Mutating a nanobody against glycine cleavage system H protein

Target, the H protein of Methylorubrum extorquens: MLRFTDEHEWLRLDGDVATVGITAHAAEQLGDLVFVELPKVGAKLTKGEAAAVVESVKAASDVYAPLSGEVTEVNEAAVADPASVGTDPQGGGWLYRLKLDDPSAMDELMDEAAYAAFAK

Starting binder, a nanobody: QVQLVESGGGMVQPGGSLRLSCAASGFTFSRRSMHWVRRAPGKGPEWVSTILASGGRTYYADSVKGRFTISRDNAKNTLYLQMNSLKPEDTALYYCAKDRSFVFFTVEPFDYWGQGTQVTVSS

The predicted pose of the binder on its target:
């Protein structure tokens, strides 16, 4: 199940663990990333809390926790090679994984059609 | 309602200093990146500076690097811009702005939430 936020994050749910990254739209707007900072594994995040940082030569942003949960895994390849995030932002360019406090909260988020209309 | 109220502007001579403040309300200030944008007479908006939500990362336009310092006090919901070594080209109406999603280090019009605070640098 793939969902999107109005902060340009995507989530892909598998069981109660969501994989989180920035959308293809966000990656296009930022350009090639030069810096990525990720949360620590074990960190407990509240929805809307700043969880990660992405930076290019022309832009930077916090990446916010899209839902509340606990960080279970981070993509160390994204830190080592930030440009790889922009190459495949919704696949291999994922940022971290979050065990959701309430997996049903995914239903509150935008589907792909709604996000495409929002991001226009 | 998001509300941003700028203050601290004034008239100074070249080389002078001013400290701008922006009082924020209507959103969770500590969870949002904040920005300063300026509009010089007869010109479009120019991005000046950005501070990320944690306050640990800051960014500046080349024209102000080394002279301006952005800061925030999340306990007081207040954004600051310390402006030192002011030049006549810094004369502008200064606005604070709330992060929508992504911050660009170039001019990208933000919605302005107040009337701004005027900074005038002249001999």

The site on the target includes strands bearing acidic residues (Glu37, Glu55, Asp62) among nonpolar and aromatic ones (Phe35, Val53, Ala59, Ala60, Tyr64). Around them lie a helical patch (Ala26, Gln29, Leu30) and loops carrying Glu7, Lys47 to Ala50, and Ser56 to Lys58.

All structures and outcomes described here are computed predictions, and none has been measured. Residues are numbered sequentially along each chain, without an antibody scheme. Each mutant is made from and compared with the working design, the best so far, which at first is the starting binder.

Mutant 1. Problem: Binder Arg31, in CDR1, rests on target Gly48 and hydrogen-bonds to the Lys47 backbone and, through its own backbone, to Tyr64. The backbone of Ala53 in CDR2 bonds to target Asp62, and Arg100 in CDR3 grazes target Glu7. What do R31S, A53N and R100K do together? Solution: The mutant ranks lower and is dropped. It cannot be placed reliably on the target, so there are no contacts to show which mutation is responsible.

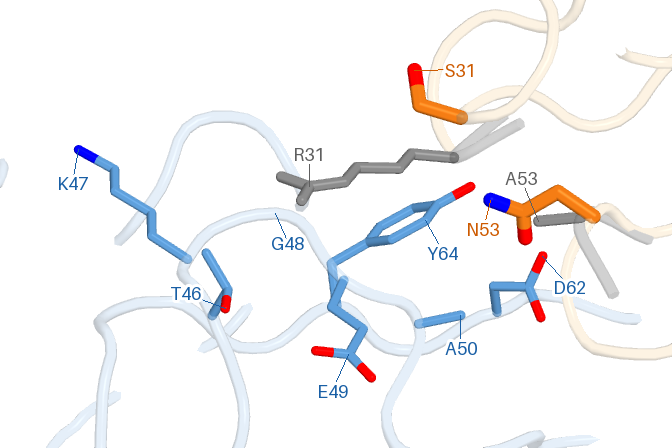
R31S and A53N near target Lys47, Gly48, Asp62 and Tyr64, with old side chains gray, new ones orange and target residues blue. Dashes in these pictures mark polar contacts in a single prediction; only those that persist from model to model count as bonds in the text.

Mutant 2. Problem: Binder Gly56, in CDR2, has no lasting contact with the target. How does G56R fare? Solution: It ranks about level, and the working design stays. The new arginine reaches target Glu37 and forms a salt bridge, but the cost of ordering and dehydrating a long charged side chain may cancel the benefit.

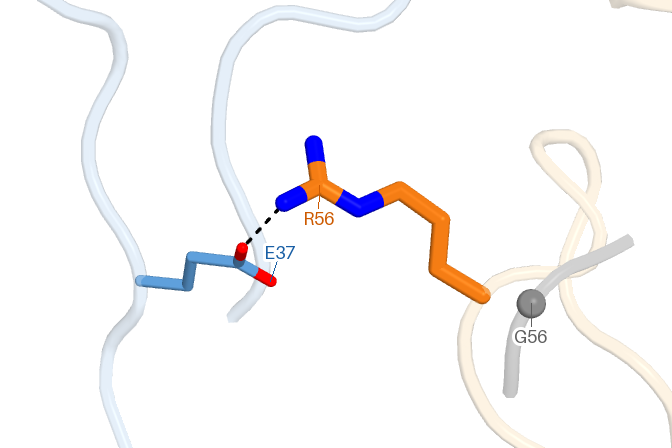
G56R beside target Glu37.

Mutant 3. Problem: Binder Arg31 meets target Lys47, Gly48 and Tyr64. Leu52 in CDR2 lies against target Val53 and Asp62, while Ser101 in CDR3 brushes target Glu7, His8 and Ser61. What follows from R31H, L52K and S101R? Solution: The ranking falls far lower, and the mutations are discarded. No dependable pose emerges. A lysine charge against nonpolar target Val53 is one possible cause, though any of the three could contribute.

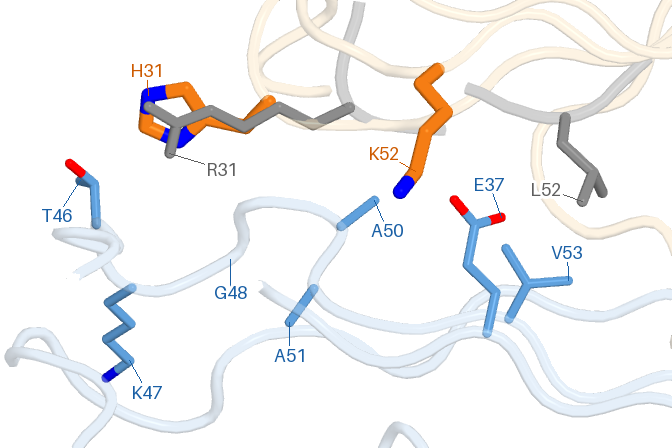
R31H and L52K with target Lys47, Gly48 and Val53.

Mutant 4. Problem: Binder Phe102, in CDR3, nestles among target His8, Ala26, Leu30 and Ser61. What happens when F102Y adds a hydroxyl? Solution: The mutant ranks lower, so phenylalanine stays. Tyrosine trades target Ser61 for Ile22, and the binder shifts. Binder Ser33 takes over from Arg31 in bonding to target Tyr64, binder Arg57 leaves target Val53, and binder Phe105 loses its backbone bond to target Lys58. The polar tip seems hard to fit into this partly nonpolar patch without disturbing distant contacts.

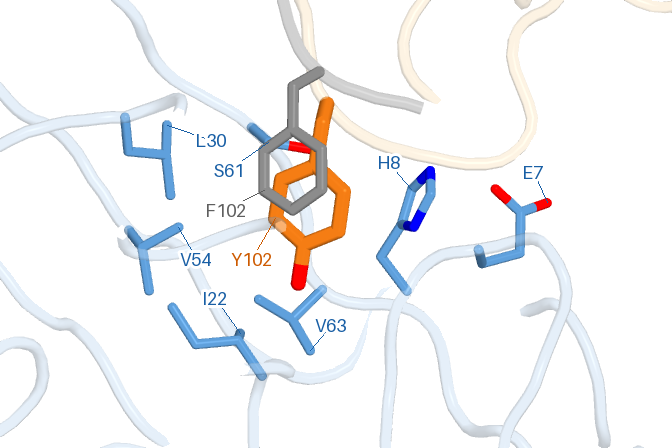
F102Y among target His8, Ile22, Leu30 and Ser61.

Mutant 5. Problem: Target Glu7 forms a salt bridge with binder Arg32 in CDR1 and lightly touches binder Arg100. Where do R32K and R100G leave the design? Solution: Its rank is essentially unchanged, and neither is kept. Lysine preserves the bridge, while glycine makes no steady contact. A positive charge appears sufficient for that bridge, and Arg100 seems to contribute little in this setting.

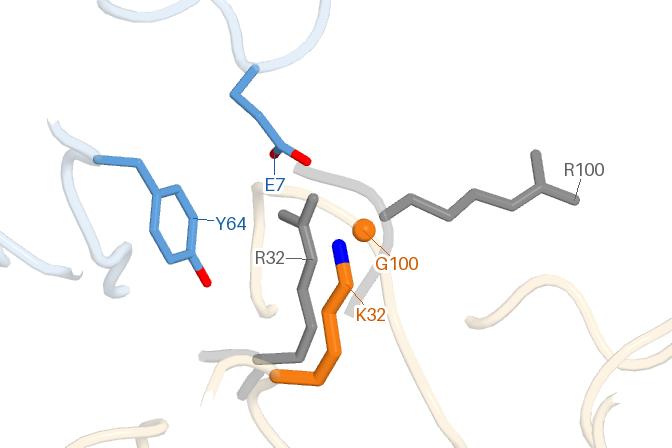
R32K and R100G near target Glu7 and Tyr64.

Mutant 6. Problem: Binder Phe102 sits at the helical patch. Phe105, also in CDR3, lies along target Val57 to Ala60 and pairs backbones with Lys58. How do F102I and F105R fare? Solution: The pair ranks lower and is set aside, with no trustworthy pose. Replacing the broad ring at 105 with a positive charge near target Lys58 could be costly, but the two effects are not separated.

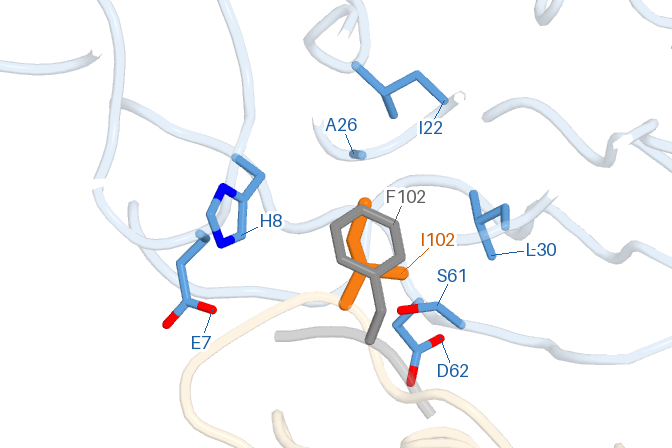
F102I with target His8, Ala26, Leu30 and Ser61.

Mutant 7. Problem: Binder Ser54 and Gly56, in CDR2, make no steady contact, and Phe102 touches target His8, Ala26, Leu30 and Ser61. What comes of S54T, G56R and F102I? Solution: This mutant ranks higher and becomes the working design. Thr54 skims target Ala50 and Asp62, Arg56 bridges to target Glu37, and Ile102 fits against target Ala26, Gln29 and Leu30. Binder Ser101 also gains a hydrogen bond to target Glu7. A compact hydrophobic side chain may suit the helix. Since G56R alone makes little difference, the gain probably involves one or both of its companions.

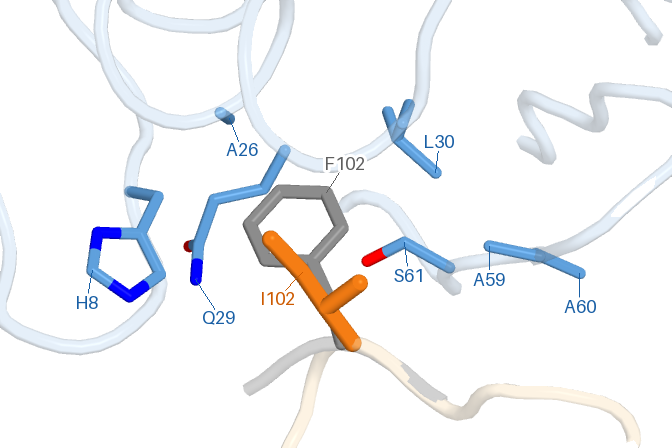
F102I against target Ala26, Gln29 and Leu30.

Mutant 8. Problem: Binder Arg56 now pairs with target Glu37, and binder Ile102 lies on the helical patch. What is the effect of R56K with I102Y? Solution: It ranks lower, and both are rejected. Lysine does not hold the salt bridge, and tyrosine touches target His8 and Ala26 while giving up Gln29 and Leu30. Either loss could matter, although mutant 4 also suggests that tyrosine fits poorly here.

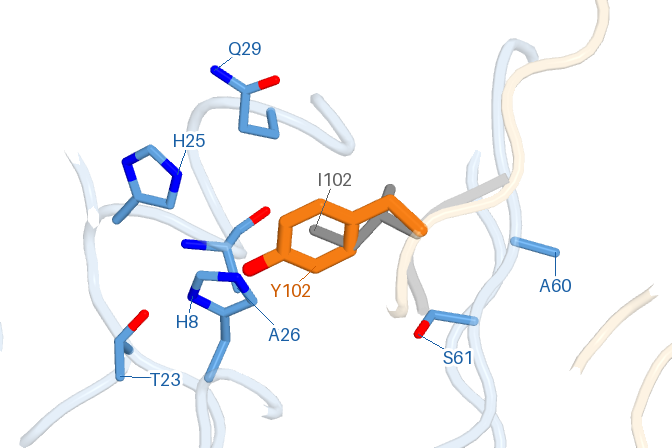
I102Y near target His8, Ala26 and Gln29.

Mutant 9. Problem: Binder Arg31 rests on target Gly48 and bonds through its backbone to target Tyr64, while Thr106 in CDR3 has no regular partner. What do R31Y and T106G change? Solution: The rank hardly moves, so the working design stands. Tyr31 covers target Gly48 and Glu49, Gly106 stays out of contact, and binder Ser101 loses its backbone bond to target Ser61. The ring may offer the loop a surface comparable to arginine's.

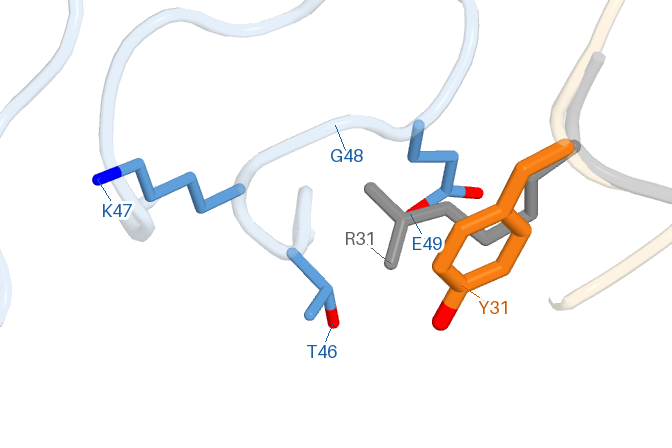
R31Y by target Gly48 and Glu49, with the old binder laid onto the new pose.

Mutant 10. Problem: Binder Tyr59, in CDR2, hydrogen-bonds to target Glu55 and leans on it and Ala60. Binder Ser101 bonds to target Glu7 and Ser61, and binder Ile102 meets the helix. How do Y59G, S101M and I102V rank? Solution: They rank far lower and are not kept. The pose is uncertain. Removing a ring, two hydrogen-bonding hydroxyls and some helix packing at once probably costs too much, though the share of each is unknown.

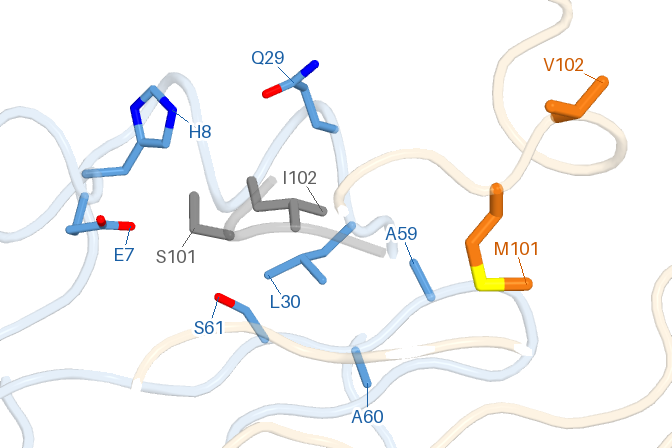
S101M and I102V near target Glu7, Leu30 and Ser61, with the mutant laid onto the earlier design's pose.

Mutant 11. Problem: Binder Leu52 touches target Val53, Ala60 and Asp62, and binder Phe105 spans target Val57 to Ala60. What happens with L52Q and F105K? Solution: A far lower rank rules the pair out. No reliable placement is found. Both mutations put polar groups against largely nonpolar surface, which plausibly weakens the packing of CDR2 and CDR3.

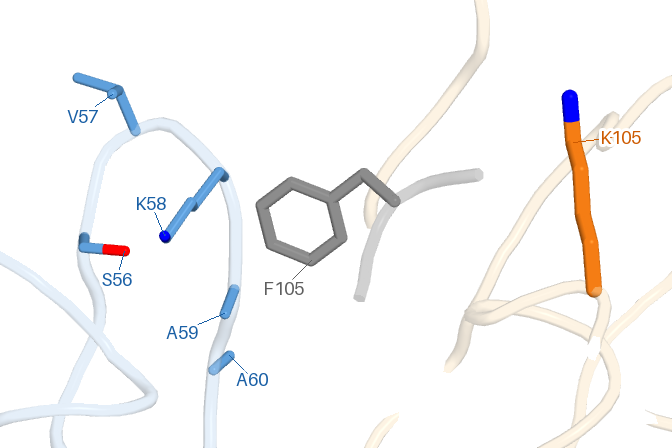
F105K along target Val57 to Ala60, with the mutant laid onto the earlier design's pose.

Mutant 12. Problem: Binder Arg31 still contacts target Gly48 and Tyr64. What does R31T do alone? Solution: It ranks far lower, and arginine remains. The mutant has no convincing pose. A short, branched side chain may fail to cover target Gly48 or may alter the shape of CDR1, but the modest contacts at stake do not explain so large a fall.

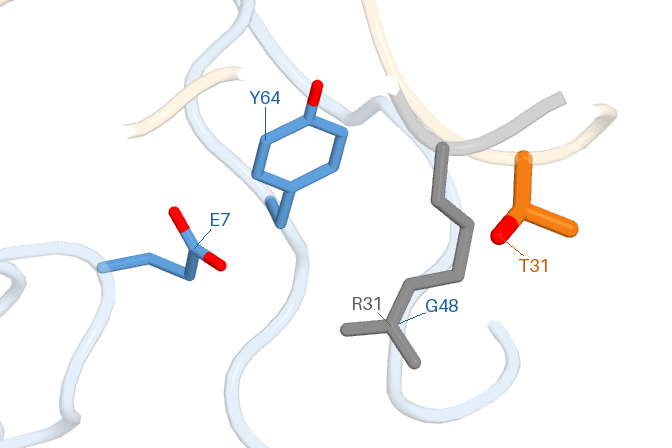
R31T with target Glu7, Gly48 and Tyr64.

Mutant 13. Problem: R31E reverses the charge of the same binder residue, beside target Gly48 and Tyr64. How does it compare? Solution: This mutant also ranks far lower and is dropped, again without a settled pose. Repulsion from nearby target acids such as Glu7 is conceivable, though any such effect would depend on the surrounding binder residues.

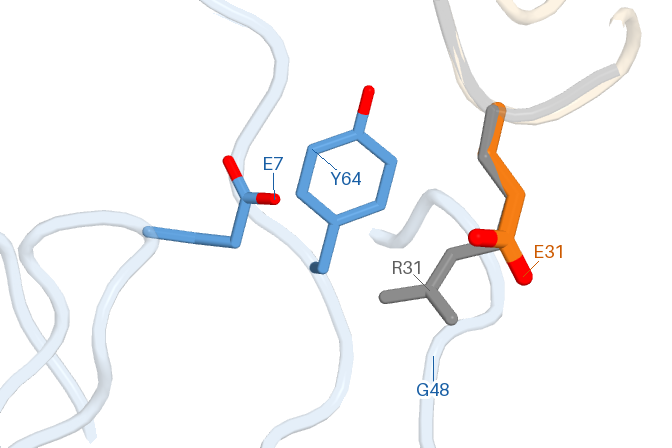
R31E near target Glu7, Gly48 and Tyr64, with the mutant laid onto the earlier design's pose.

Mutant 14. Problem: Binder Leu52 sits against target Val53, Ala60 and Asp62. What is the result of L52T? Solution: The design ranks far lower, so leucine is retained. No firm pose is predicted. Threonine is probably too short and polar to fill the space, a reading consistent with the lysine and glutamine tried here in mutants 3 and 11.

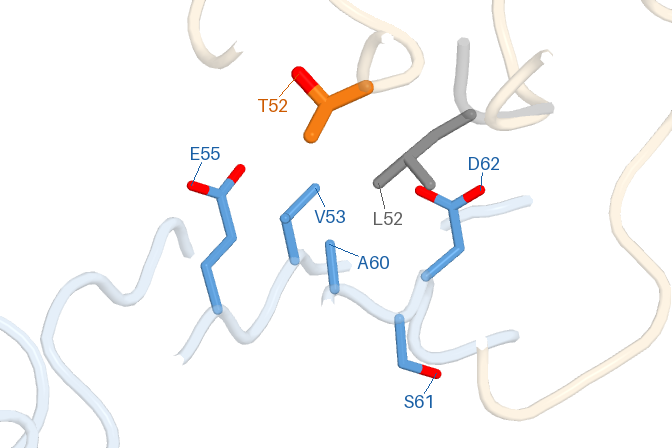
L52T facing target Val53, Ala60 and Asp62.

Mutant 15. Problem: Binder Arg57, in CDR2, lies across target Phe35 and Val53 and bridges to Glu55, which also bonds to binder Tyr59. Binder Phe105 covers target Val57 to Ala60. How do R57F, Y59K and F105Y fare? Solution: Together they rank lower and are discarded. In a shifted pose, Phe57 keeps the packing and Lys59 takes over the salt bridge. Tyr105 loses target Val57 and bonds to the backbone of Ala60 instead of Lys58. Binder Arg31 swaps its bond to target Tyr64 for a bridge to Glu49, binder Arg32 settles on Tyr64, and binder Ser101 loses its bonds to target Glu7 and Ser61. The new contacts apparently do not repay those displaced.

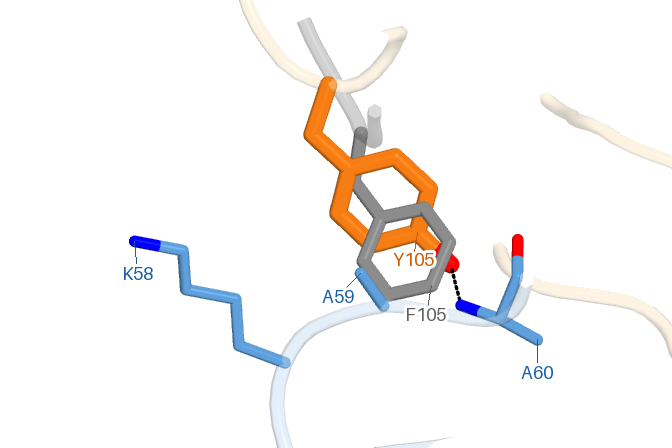
F105Y by target Lys58, Ala59 and Ala60, with the old binder laid onto the new pose.

Mutant 16. Problem: Binder Ser33, in CDR1, hydrogen-bonds to target Asp62 in the starting design but now only grazes it. What does S33A do? Solution: It ranks higher and joins the working design. Alanine makes no steady target contact, so contacts do not explain the gain. Removing a poorly satisfied hydroxyl, or steadying the loop, might help.

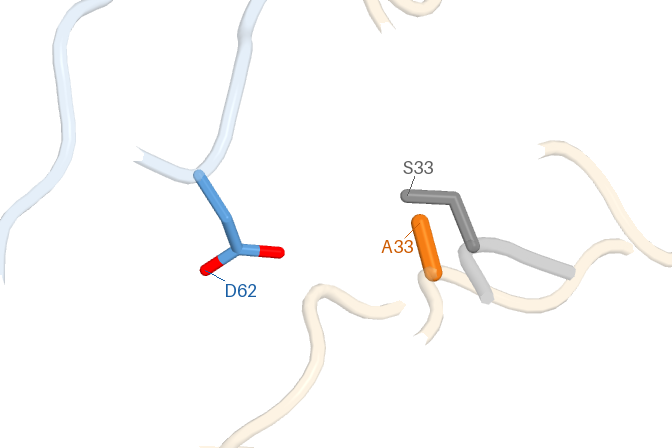
S33A near target Asp62.

Mutant 17. Problem: Binder Arg31 now rests on target Gly48, bonds to the Lys47 and Gly48 backbones, and keeps its backbone bond to Tyr64. Binder Arg32 bridges to target Glu7. What follows from R31E with R32Y? Solution: The pair ranks higher and is carried forward. Glu31 retains the Gly48 packing and the Tyr64 bond, while Tyr32 just brushes target Tyr64. Binder Arg100 now presses against target Glu7 and Tyr64, and binder Ser101 adds a backbone bond to Glu7. The contrast with mutant 13 suggests that Tyr32, Ala33 or both make glutamate acceptable, perhaps by letting CDR3 take over at target Glu7.

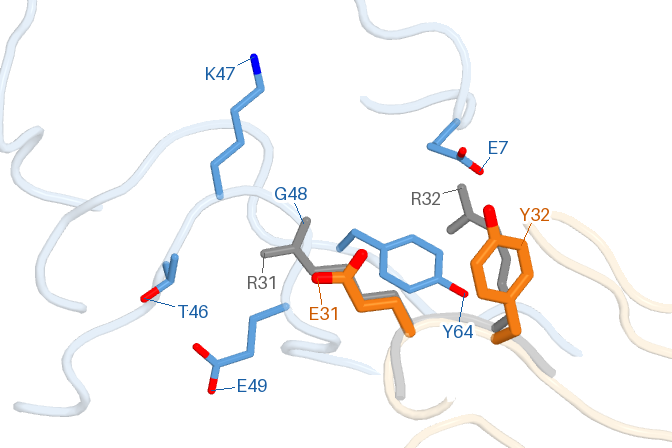
R31E and R32Y with target Glu7, Gly48 and Tyr64.

Mutant 18. Problem: Binder Arg100 lies against target Glu7 and Tyr64 and forms a salt bridge with Glu7. How does R100L rank? Solution: It ranks far lower, and arginine stays. Leucine scarcely reaches Glu7, and binder Ser101 loses its bonds to target Glu7 and Ser61. Position 100 tolerates glycine in mutant 5, where binder Lys32 supplies a charge. With Tyr32 in place, that job seems to fall to Arg100.

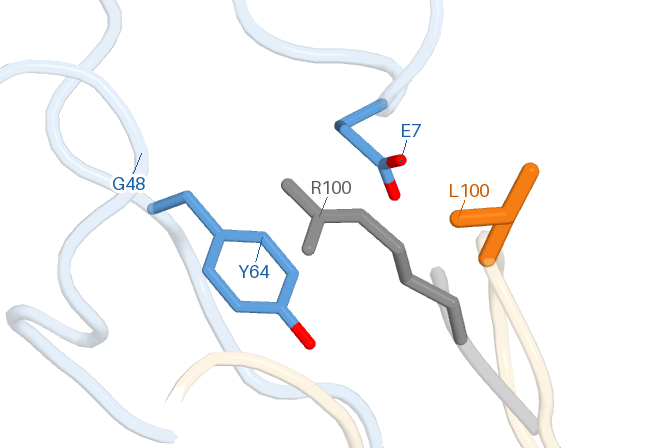
R100L near target Glu7, Gly48 and Tyr64.

The best design is mutant 17, which carries R31E, R32Y, S33A, S54T, G56R and F102I. It ranks far higher than the start, and its interface is predicted with confidence.

Final sequence: QVQLVESGGGMVQPGGSLRLSCAASGFTFSEYAMHWVRRAPGKGPEWVSTILATGRRTYYADSVKGRFTISRDNAKNTLYLQMNSLKPEDTALYYCAKDRSIVFFTVEPFDYWGQGTQVTVSS

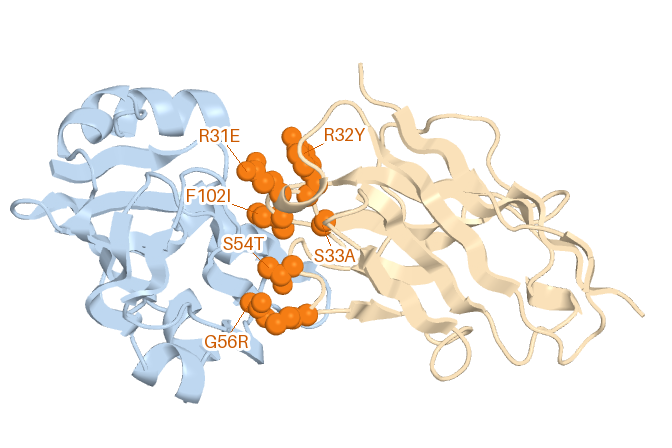
The whole final complex, with the target pale blue, the binder pale orange and side chains that differ from the start as orange spheres.

For this target, the predictions favor hydrophobic packing bordered by partners for its acids. In the binder's CDR2, that means leucine at 52 against target Val53 and Ala60, with binder Arg57 and Tyr59 engaging target Glu55. Binder Arg56 adds a bridge to target Glu37 but brings no clear gain alone. In CDR3, the favored arrangement has isoleucine at 102 on the helix, phenylalanines at 104 and 105 around target Ala59, and the backbones of binder Val103 and Phe105 paired with target Ala60 and Lys58.

The predictions also favor a positive partner for target Glu7, from binder position 32 or 100, with a small hydrogen-bonding serine at 101. Alanine is preferred to serine at binder position 33. Position 31 must be judged with its neighbors, since glutamate is favored only in the design that also has Tyr32 and Ala33.

The choices to avoid in the binder are a short or polar residue at 52, tyrosine at 102, threonine or glutamate at 31 without other changes, and removal of the last positive charge beside target Glu7. A positive charge at binder position 105 and loss of the ring at 59 also look unfavorable, though that evidence comes only from combined mutations.